The starting design is an antibody Fv predicted to sit across the helices of prefoldin subunit 6 from the grass family, Poaceae.

Target: MATAAAGLAPAKEVVEKKVELLKEIRAHEVAIAELDNLNPSRAVYQKAGNIFFRKSVKSVITTEQKQLDQAKARLSKLNQA

Starting design: VH: EVQLQQSGPELVKPGASVKMSCKASGYTFTAFYMHWVKQKPGQGLEWIGYIDPEDGNTKYNEKFKGKATLTSDKSSSTAYMELSSLTSEDSAVYYCARSPDFEYWGQGTLVTVSA VL: DIVMTQSPATLSVTPGDRVSLSCRASQSIDILLHWYRQKSHESPRLLIKYADELESGIPSRFSGSGSGSDFTLSINSVEPEDVGVYYCQNGLVPPTTFGSGTKLEIK

Predicted structure:
């Protein structure tokens, strides 16, 4: 049973992994694009449980950009073995 | 901003070797594979291979095994390609490009093999 | 190896024309297909990534479509600066092969 799927699993798994990383990349790109329309010093609030953390737009963009670069780097090295 | 700056053109004789460079800036060099691509005059693009600058791991197109050798130097953020036993078939422009989607390309290194 | 087949080899057009360039992969590559334009004496430039995502700085007259093994690059109104050779590329697995190219020229 498992052997019937084994010949297709590596290529399909690589596709799935790449597509999932691409979704992550696109989410960061969208977030950065939306934030770029705001004043960089403007305060935004991020919810963590019942507490809101105040951050600048510039700070959030910096974090998003770092996460975007990390996701692109992971995608760069994702190969079919 | 990401930049890939390649070494200048080479005029070399058949049978010699040549080593070219691709200096990266504007990103974490070791985090991304670096790819190399060949283009003969008036022809299309051929993928040569890649190197992982983090650990030196390489993968080559079978066509270029024994012809091309990929190396890198983390401290200078520079990738290298050496071509050996040059023939006229090696006369081409050689590009470096950063994966995953080759958004960034070097300007190319022209190699001319002439007797 | 995944073979990328492009057609036509050459496309002669008049500015303002709507054109479509075809790329077919010998195996399914899902959406992992990239398009480049190379102008004379320049490096290739990424136009469209992942089949349909326009690269930053590329004019909106360019678009991409397709998935699996059949892909299309469209230019809805060709400009003179669009002259060049267009390549598609397998983005799924090494070797990350390119198509043979479509030369776009102005008649």
């Amino acid at each position: 049973m498992a052997t019937a799927a084994a010949g297709l699993a590596p290529a399909k798994e690589v596709v799935e992994k790449k597509v999932e990383l691409l979704k992550e990349i696109r989410a960061h790109e969208v977030a950065i694009a939306e934030l770029d329309n705001l004043n960089p010093s403007r305060a935004v609030y991020q919810k963590a449980g019942n507490i809101f953390f105040r951050k600048s737009v510039k700070s959030v963009i910096t974090t998003e950009q770092k996460q975007l670069d990390q996701a692109k780097a992971r995608l760069s090295k994702l190969n079919q073995a | 901003e990401v930049q890939l700056q390649q070494s200048g053109p080479e005029l070399v004789k058949p049978g010699a070797s040549v080593k070219m460079s691709c200096k990266a800036s504007g990103y974490t060099f070791t985090a991304f594979y670096m790819h190399w691509v060949k283009q003969k005059p008036g022809q299309g693009l051929e993928w040569i291979g890649y190197i992982d600058p983090e650990d030196g791991n390489t993968k080559y197109n079978e066509k270029f095994k024994g012809k091309a050798t990929l190396t890198s130097d983390k401290s200078s953020s520079t990738a290298y390609m050496e071509l050996s036993s040059l023939t006229s078939e090696d006369s081409a422009v050689y590009y470096c490009a950063r994966s995953p989607d080759f958004e960034y390309w070097g300007q190319g290194t022209l190699v001319t093999v002439s007797a | 190896d995944i073979v990328m087949t492009q057609s036509p080899a050459t496309l002669s057009v008049t500015p303002g024309d709507r054109v479509s360039l075809s790329c077919r992969a010998s195996q399914s590559i899902d959406i992992l297909l990239h398009w480049y334009r190379q102008k004379s004496h320049e490096s290739p430039r990424l136009l469209i990534k992942y089949a349909d995502e326009l690269e930053s700085g590329i004019p909106s007259r360019f678009s991409g479509s397709g998935s699996g093994s059949d892909f299309t690059l469209s230019i809805n109104s060709v400009e003179p600066e669009d002259v060049g050779v267009y390549y598609c590329q397998n983005g799924l697995v090494p070797p990350t092969t390119f198509g043979s190219g479509t030369k776009l020229e102005i008649k």

Numbering is sequential along each chain. Binder residues are labelled heavy or light, and unlabelled residues belong to the target. The heavy chain grips the stretch from Lys72 to Lys77, while the light chain covers Val15, Lys18 and Leu22 and forms salt bridges with Arg26 and Glu29.

All structures and binding changes come from a computational model that assesses predicted interfaces, and none is measured. Each step is compared with the reference, the best design so far.

## Step 1: Both chains

We begin with heavy p.Tyr50Asp and light p.Lys49Arg + p.Leu92Ser. Heavy Tyr50 has no stable contact, light Lys49 pairs with Glu29, and light Leu92 rests on Val15 and hydrogen-bonds to Lys18 through the backbone.

Predicted binding strength seems higher than for the starting design, so this variant becomes the reference. Heavy Asp50 bonds to Asn79, which heavy Tyr33 and heavy Lys59 now also reach. Light Ser92 keeps only the backbone bond, and light Arg49 trades the salt bridge for a position near the like-charged Lys72. The grip on Asn79 may outweigh these losses.

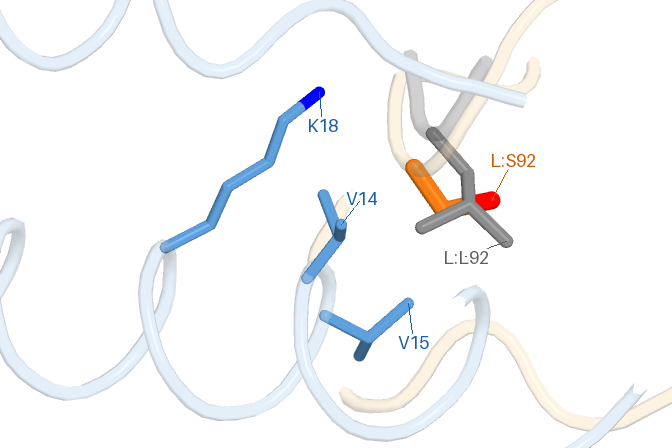
Light p.Leu92Ser beside Val14, Val15 and Lys18, with the old side chain gray, the new one orange and target residues blue. These views use one predicted model apiece and draw its polar contacts as dashes; the text counts only contacts that most of the models share.

## Step 2: Heavy CDR2 and light CDR3

Next come heavy p.Asp52Ile + p.Glu54Val and light p.Ser92Ala + p.Val93Ser. Both heavy-chain acids pair with Lys77, light Ser92 bonds to Lys18, and light Val93 touches Val14.

Swap these in and the design ends up a far weaker predicted binder. The model cannot place it reliably, so new contacts are unknown. Depriving Lys77 of both acidic partners is a plausible cause.

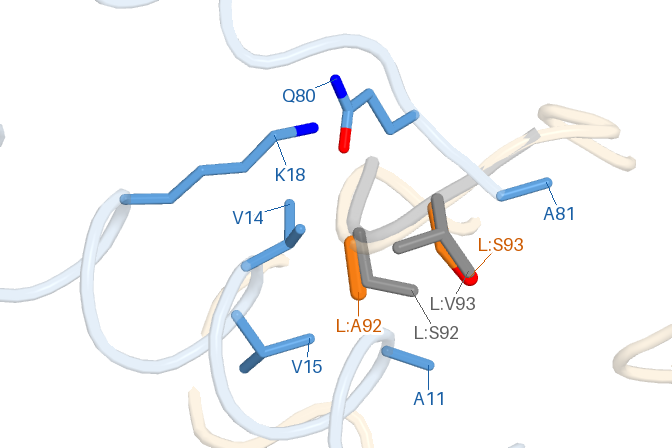
Light p.Ser92Ala + p.Val93Ser overlaid on the reference pose, near Val14, Val15 and Lys18.

## Step 3: Around Ser76

The replacements are heavy p.Tyr33Arg + p.Ser99Asp + p.Pro100Ser and light p.Asp30Gly. All three heavy residues contact Ser76, with heavy Tyr33 also against Lys77 and Asn79, and heavy Pro100 against Leu75. Light Asp30 touches Val19.

With these in place, the modelled target is engaged far worse, and no dependable pose emerges. Two new charges and the loss of a rigid proline may disrupt the fit around Ser76.

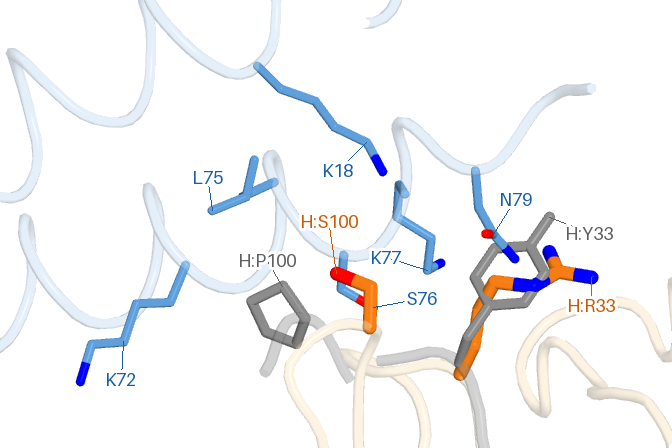
Heavy p.Tyr33Arg + p.Pro100Ser overlaid on the reference pose, near Leu75, Ser76, Lys77 and Asn79.

## Step 4: Near the leucines

Consider heavy p.Thr30Ser and light p.Arg49Leu + p.Tyr50Asn. Heavy Thr30 makes a backbone bond to Lys77, light Arg49 lies near Lys72, and light Tyr50 covers Leu22 and Leu75.

This variant's predicted affinity is far lower than the reference's, and its placement is uncertain. A small, polar asparagine probably cannot cover two leucines as an aromatic ring does.

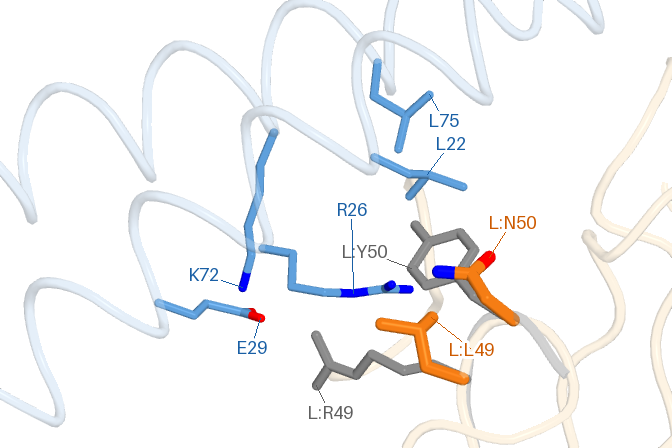
Light p.Arg49Leu + p.Tyr50Asn with Leu22, Glu29, Lys72 and Leu75.

## Step 5: Two isoleucines

Now take heavy p.Tyr33Ile and light p.Glu53Ile. Heavy Tyr33 lies against Lys77 and Asn79, with a backbone bond to Ser76. Light Glu53 pairs with Arg26 but sits near the like-charged Glu29.

Computed against the reference, the outcome is positive for binding, and both replacements carry forward. Heavy Ile33 keeps the Ser76 bond and touches Lys77 and Gln80. Heavy Asp50 switches from Asn79 to Gln80, to which heavy Asn57 also bonds. Light Ile53 leans on Arg26. The gain may reflect the Gln80 network, relief of repulsion from Glu29, or both.

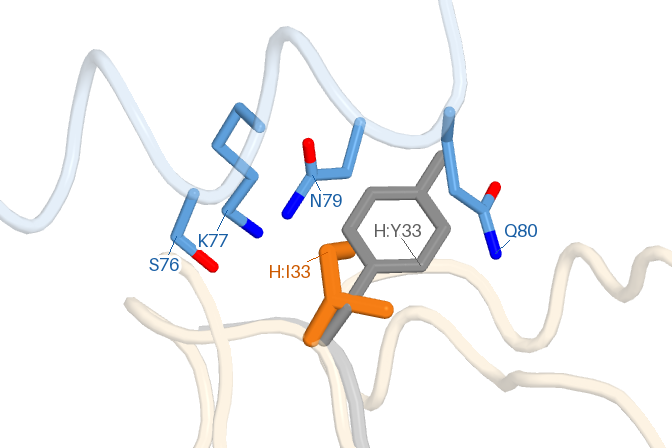
Heavy p.Tyr33Ile among Ser76, Lys77, Asn79 and Gln80.

## Step 6: Earlier side chains

Heavy p.Ile33Tyr and light p.Ile53Glu + p.Ser92Leu restore three original residues. Beforehand, heavy Ile33 contacts Ser76, Lys77 and Gln80, light Ile53 touches Arg26, and light Ser92 bonds to Lys18.

Here the combination lowers predicted binding. Light Leu92 reaches Val14 and Val15, but light Glu53 again faces Glu29 while pairing with Arg26. Heavy Tyr33 returns to Asn79 and several Gln80 contacts vanish, supporting the reading of step 5.

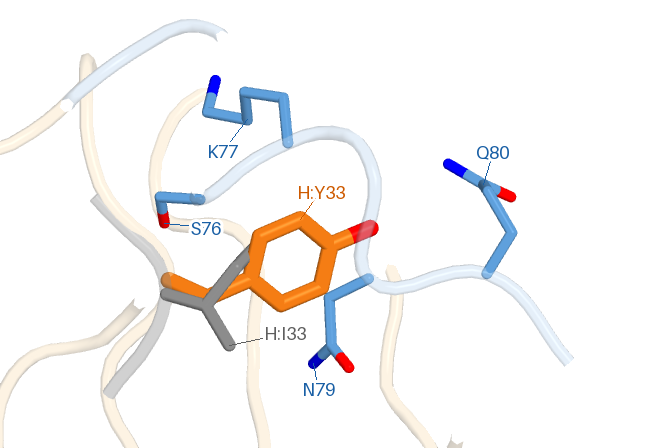
Heavy p.Ile33Tyr among Ser76, Lys77, Asn79 and Gln80.

## Step 7: Heavy CDR2 and CDR3

This step combines heavy p.Asp50Asn + p.Asp52Leu + p.Ser99Glu + p.Pro100Ala. The old residues respectively contact Gln80, Lys77, Ser76, and both Leu75 and Ser76.

Predicted binding strength seems far lower than for the reference, and the model settles on no trustworthy arrangement. Losing an acid at Lys77 and crowding Ser76 with glutamate are both possible causes.

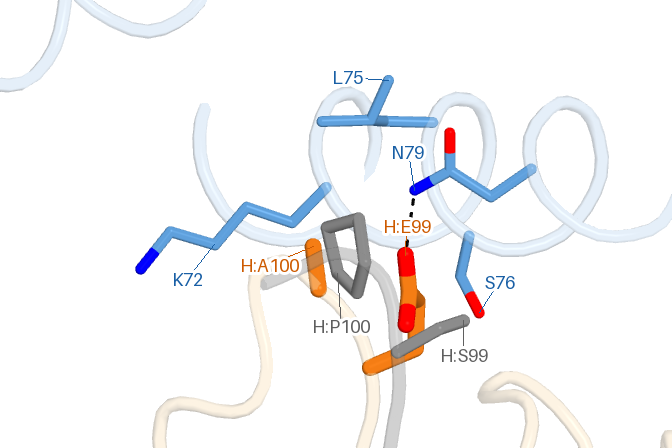
Heavy p.Ser99Glu + p.Pro100Ala near Lys72, Leu75, Ser76 and Asn79.

## Step 8: Light CDR1 and CDR2

We turn to light p.Leu32Val + p.Tyr50Phe. Light Leu32 contacts Val15, Lys18 and Val19, while light Tyr50 spans Leu22 and Leu75.

Swap these in and predicted binding ends up much like that of the reference, which stays. Light Val32 only grazes Val15 and Lys18, while heavy Ser99 and heavy Pro100 gain bonds to Asn79. Light Phe50 retains both leucines, suggesting the hydroxyl is dispensable.

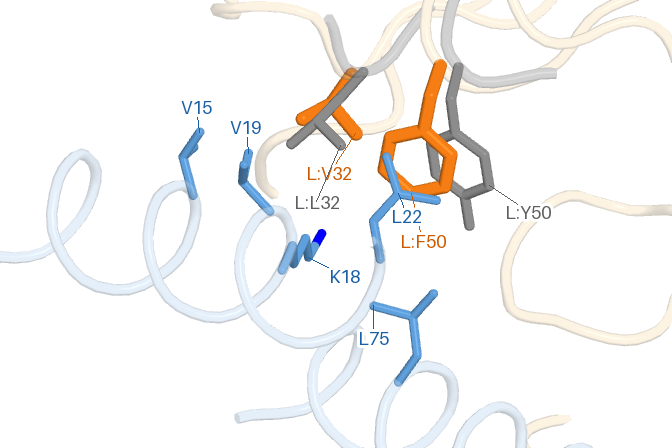
Light p.Leu32Val + p.Tyr50Phe with Val15, Lys18, Val19, Leu22 and Leu75.

## Step 9: Across four loops

The replacements are heavy p.Phe32Lys + p.Asn57Arg + p.Ser99Ala and light p.Ile31Leu. Heavy Phe32 covers Lys72, Ala73 and Ser76, heavy Asn57 bonds to Gln80, and heavy Ser99 bonds to Ser76. Light Ile31 brushes Val19 and Leu22.

With these in place, predicted engagement is far worse, with no reliable pose to inspect. Lysine near Lys72 may be repelled, and alanine lacks the hydroxyl that can bond to Ser76.

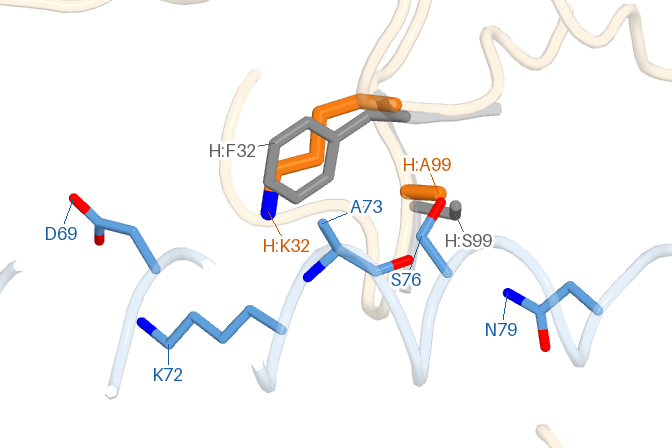
Heavy p.Phe32Lys + p.Ser99Ala overlaid on the reference pose, near Lys72, Ala73 and Ser76.

## Step 10: Beside Lys77

In heavy p.Ile33Asn + p.Asp52Ser, both old residues lie against Lys77. Heavy Asp52 also forms a salt bridge with it, and heavy Ile33 reaches Ser76 and Gln80.

This variant's computed affinity is lower than the reference's. Heavy Asn33 retains only the backbone bond to Ser76, and heavy Ser52 just skims Gln80. Lys77 loses nonpolar cover and a countercharge together, which likely explains the drop.

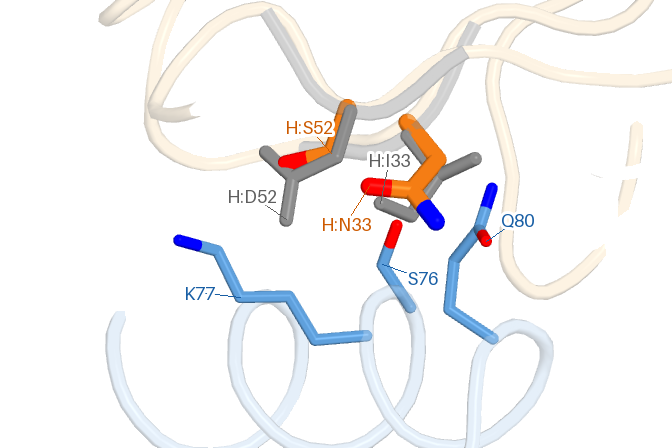
Heavy p.Ile33Asn + p.Asp52Ser with Ser76, Lys77 and Gln80.

## Step 11: Gln80 and Lys18

Next are heavy p.Asp50Met and light p.Tyr50Phe + p.Gly91Asp. Heavy Asp50 bonds to Gln80, light Tyr50 covers Leu22 and Leu75, and light Gly91 makes a backbone bond to Lys18.

Computed against the reference, the outcome is flat, so nothing carries forward. Light Asp91 adds a salt bridge to Lys18, and light Phe50 keeps both leucines. Heavy Met50 rests on Asn79 as hydrogen bonding to Gln80 thins. These gains and losses may cancel.

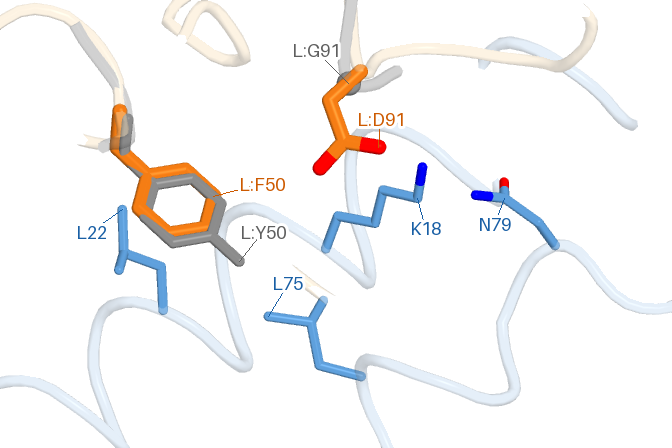
Light p.Tyr50Phe + p.Gly91Asp with Lys18, Leu22 and Leu75.

## Step 12: Heavy CDR1 and CDR2

Consider heavy p.Thr30Tyr + p.Ala31Leu + p.Ile33Tyr + p.Thr58Ala. Heavy Thr30 bonds to Lys77, and heavy Ile33 contacts Ser76, Lys77 and Gln80. Heavy Ala31 grazes Ala73, Ser76 and Lys77, and heavy Thr58 grazes Gln80.

Here the set lowers modelled binding. Heavy Tyr30 keeps the backbone bond and heavy Leu31 settles on Ala73, but heavy positions 33, 57 and 58 release Gln80. As in step 6, tyrosine at heavy 33 accompanies a looser hold on Gln80, a likely source of the loss.

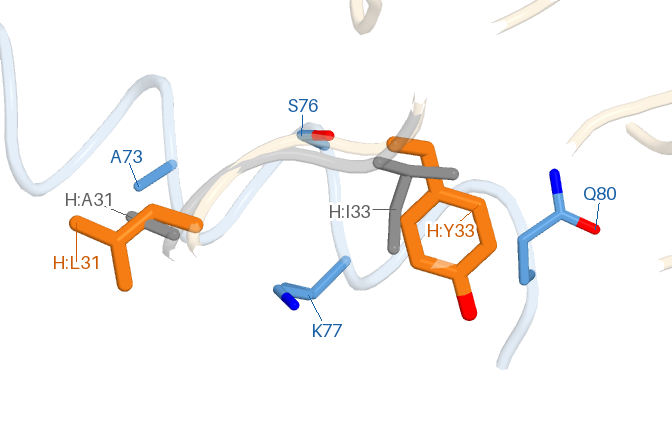
Heavy p.Ala31Leu + p.Ile33Tyr with Ala73, Ser76, Lys77 and Gln80.

## Step 13: The light-chain loops

This step joins light p.Leu32Val + p.Tyr50Phe + p.Gly91Asp + p.Ser92Val. Light Leu32 touches Val15, Lys18 and Val19, light Tyr50 covers Leu22 and Leu75, and light Gly91 and light Ser92 make backbone bonds to Lys18.

Predicted binding strength seems higher, and this variant becomes the reference. Light Val32 and light Val92 both meet Val15, light Phe50 keeps its leucines, and the Lys18 bonds persist, though light Asp91 forms no salt bridge. Light Ile31, light Ile53 and light Val93 gain contact with Val19, Leu22 and Val14, respectively. Broader nonpolar packing probably helps. Only light Val92 is absent from steps 8 and 11, but its effect is not isolated.

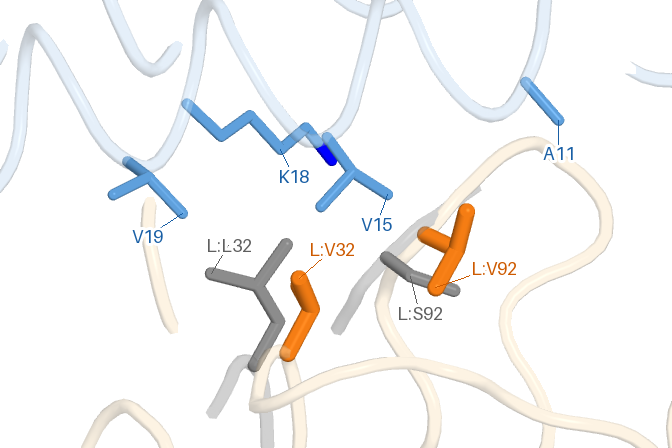
Light p.Leu32Val + p.Ser92Val with Ala11, Val15, Lys18 and Val19.

## Step 14: Around Lys72

Now take heavy p.Pro100Glu + p.Glu103Tyr. Heavy Pro100 lies against Lys72, Leu75 and Ser76, and heavy Glu103 pairs with Lys72.

Swap these in and the design is predicted to bind like the reference, which stays. Heavy Tyr103 has no lasting contact, but heavy Glu100 preserves the packing and takes over the salt bridge. Heavy His35 also reaches Asn79. Apparently, either position can supply the acid for Lys72.

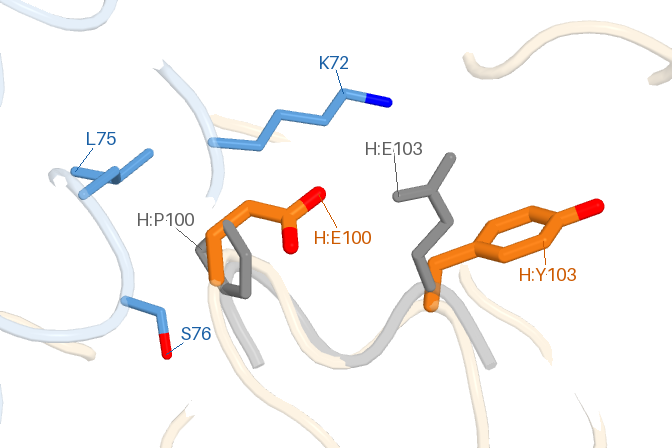
Heavy p.Pro100Glu + p.Glu103Tyr with Lys72, Leu75 and Ser76.

## Step 15: Two heavy-chain aspartates

In heavy p.Asp50Arg + p.Asp101Glu, the first aspartate bonds to Gln80 and the second has no stable contact.

With these in place, the modelled target is engaged about as well, and the reference stays. Heavy Arg50 bonds to and lies against Gln80, while heavy Asn57 and heavy Lys59 lose contacts there. Heavy Glu101 merely brushes Leu75. Glutamine's neutral amide both donates and accepts hydrogen bonds, which may explain why either charge serves.

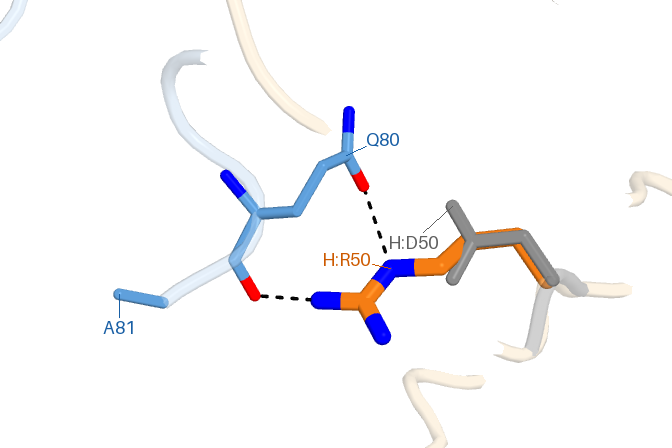
Heavy p.Asp50Arg beside Gln80 and Ala81.

## Step 16: Leucines and a proline

The replacements are heavy p.Phe32Leu + p.Glu103Pro and light p.Val32Leu + p.Ile53Leu. Heavy Phe32 covers Lys72 and Ala73, and heavy Glu103 pairs with Lys72. Light Val32 touches Val15, and light Ile53 touches Leu22 and Arg26.

This variant's predicted affinity is lower than the reference's. Heavy Leu32 keeps only Ala73, heavy Pro103 makes no stable contact, and light Leu53 loosens. Light Leu32 and light Asp91 add contacts with Lys18, which seemingly cannot compensate. Unlike in step 14, no acid takes over at Lys72.

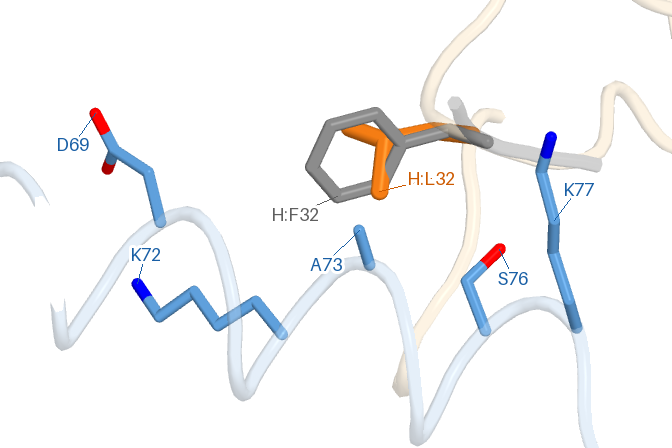
Heavy p.Phe32Leu near Lys72, Ala73 and Ser76.

## The resulting design

The overall best design comes from step 13: VH: EVQLQQSGPELVKPGASVKMSCKASGYTFTAFIMHWVKQKPGQGLEWIGDIDPEDGNTKYNEKFKGKATLTSDKSSSTAYMELSSLTSEDSAVYYCARSPDFEYWGQGTLVTVSA VL: DIVMTQSPATLSVTPGDRVSLSCRASQSIDIVLHWYRQKSHESPRLLIRFADILESGIPSRFSGSGSGSDFTLSINSVEPEDVGVYYCQNDVVPPTTFGSGTKLEIK

Relative to the start, it carries heavy p.Tyr33Ile + p.Tyr50Asp and light p.Leu32Val + p.Lys49Arg + p.Tyr50Phe + p.Glu53Ile + p.Gly91Asp + p.Leu92Val. It is predicted to bind far better, with moderate confidence in the modelled interface.

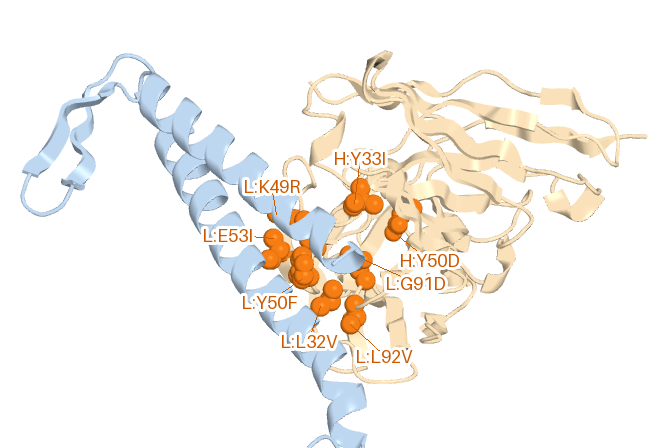
The final complex, with the target pale blue, the binder pale orange and side chains that differ from the start as orange spheres.

## What the target wants

Every step changes several residues, so individual preferences are inferences. On the heavy chain, the predictions favor acids at 52 and 54 for Lys77, and an acid at 103 or 100 for Lys72. They also favor phenylalanine at 32 over Lys72 and Ala73, serine at 99 against Ser76, and isoleucine at 33 with asparagine at 57 around Gln80. Heavy 50 tolerates varied chemistry.

On the light chain, they favor a largely nonpolar surface: valines at 32, 92 and 93 for Val14 and Val15, an aromatic ring at 50 across Leu22 and Leu75, and isoleucine at 53 against Leu22 and Arg26. Backbone bonds from light 91 and 92 hold Lys18.

The predictions argue against stripping acids from Lys72 or Lys77, replacing heavy Ser99, loosening the hold on Gln80, or putting a small polar residue at light 50. An acid at light 53 also looks unfavorable, since its salt bridge to Arg26 brings it close to Glu29.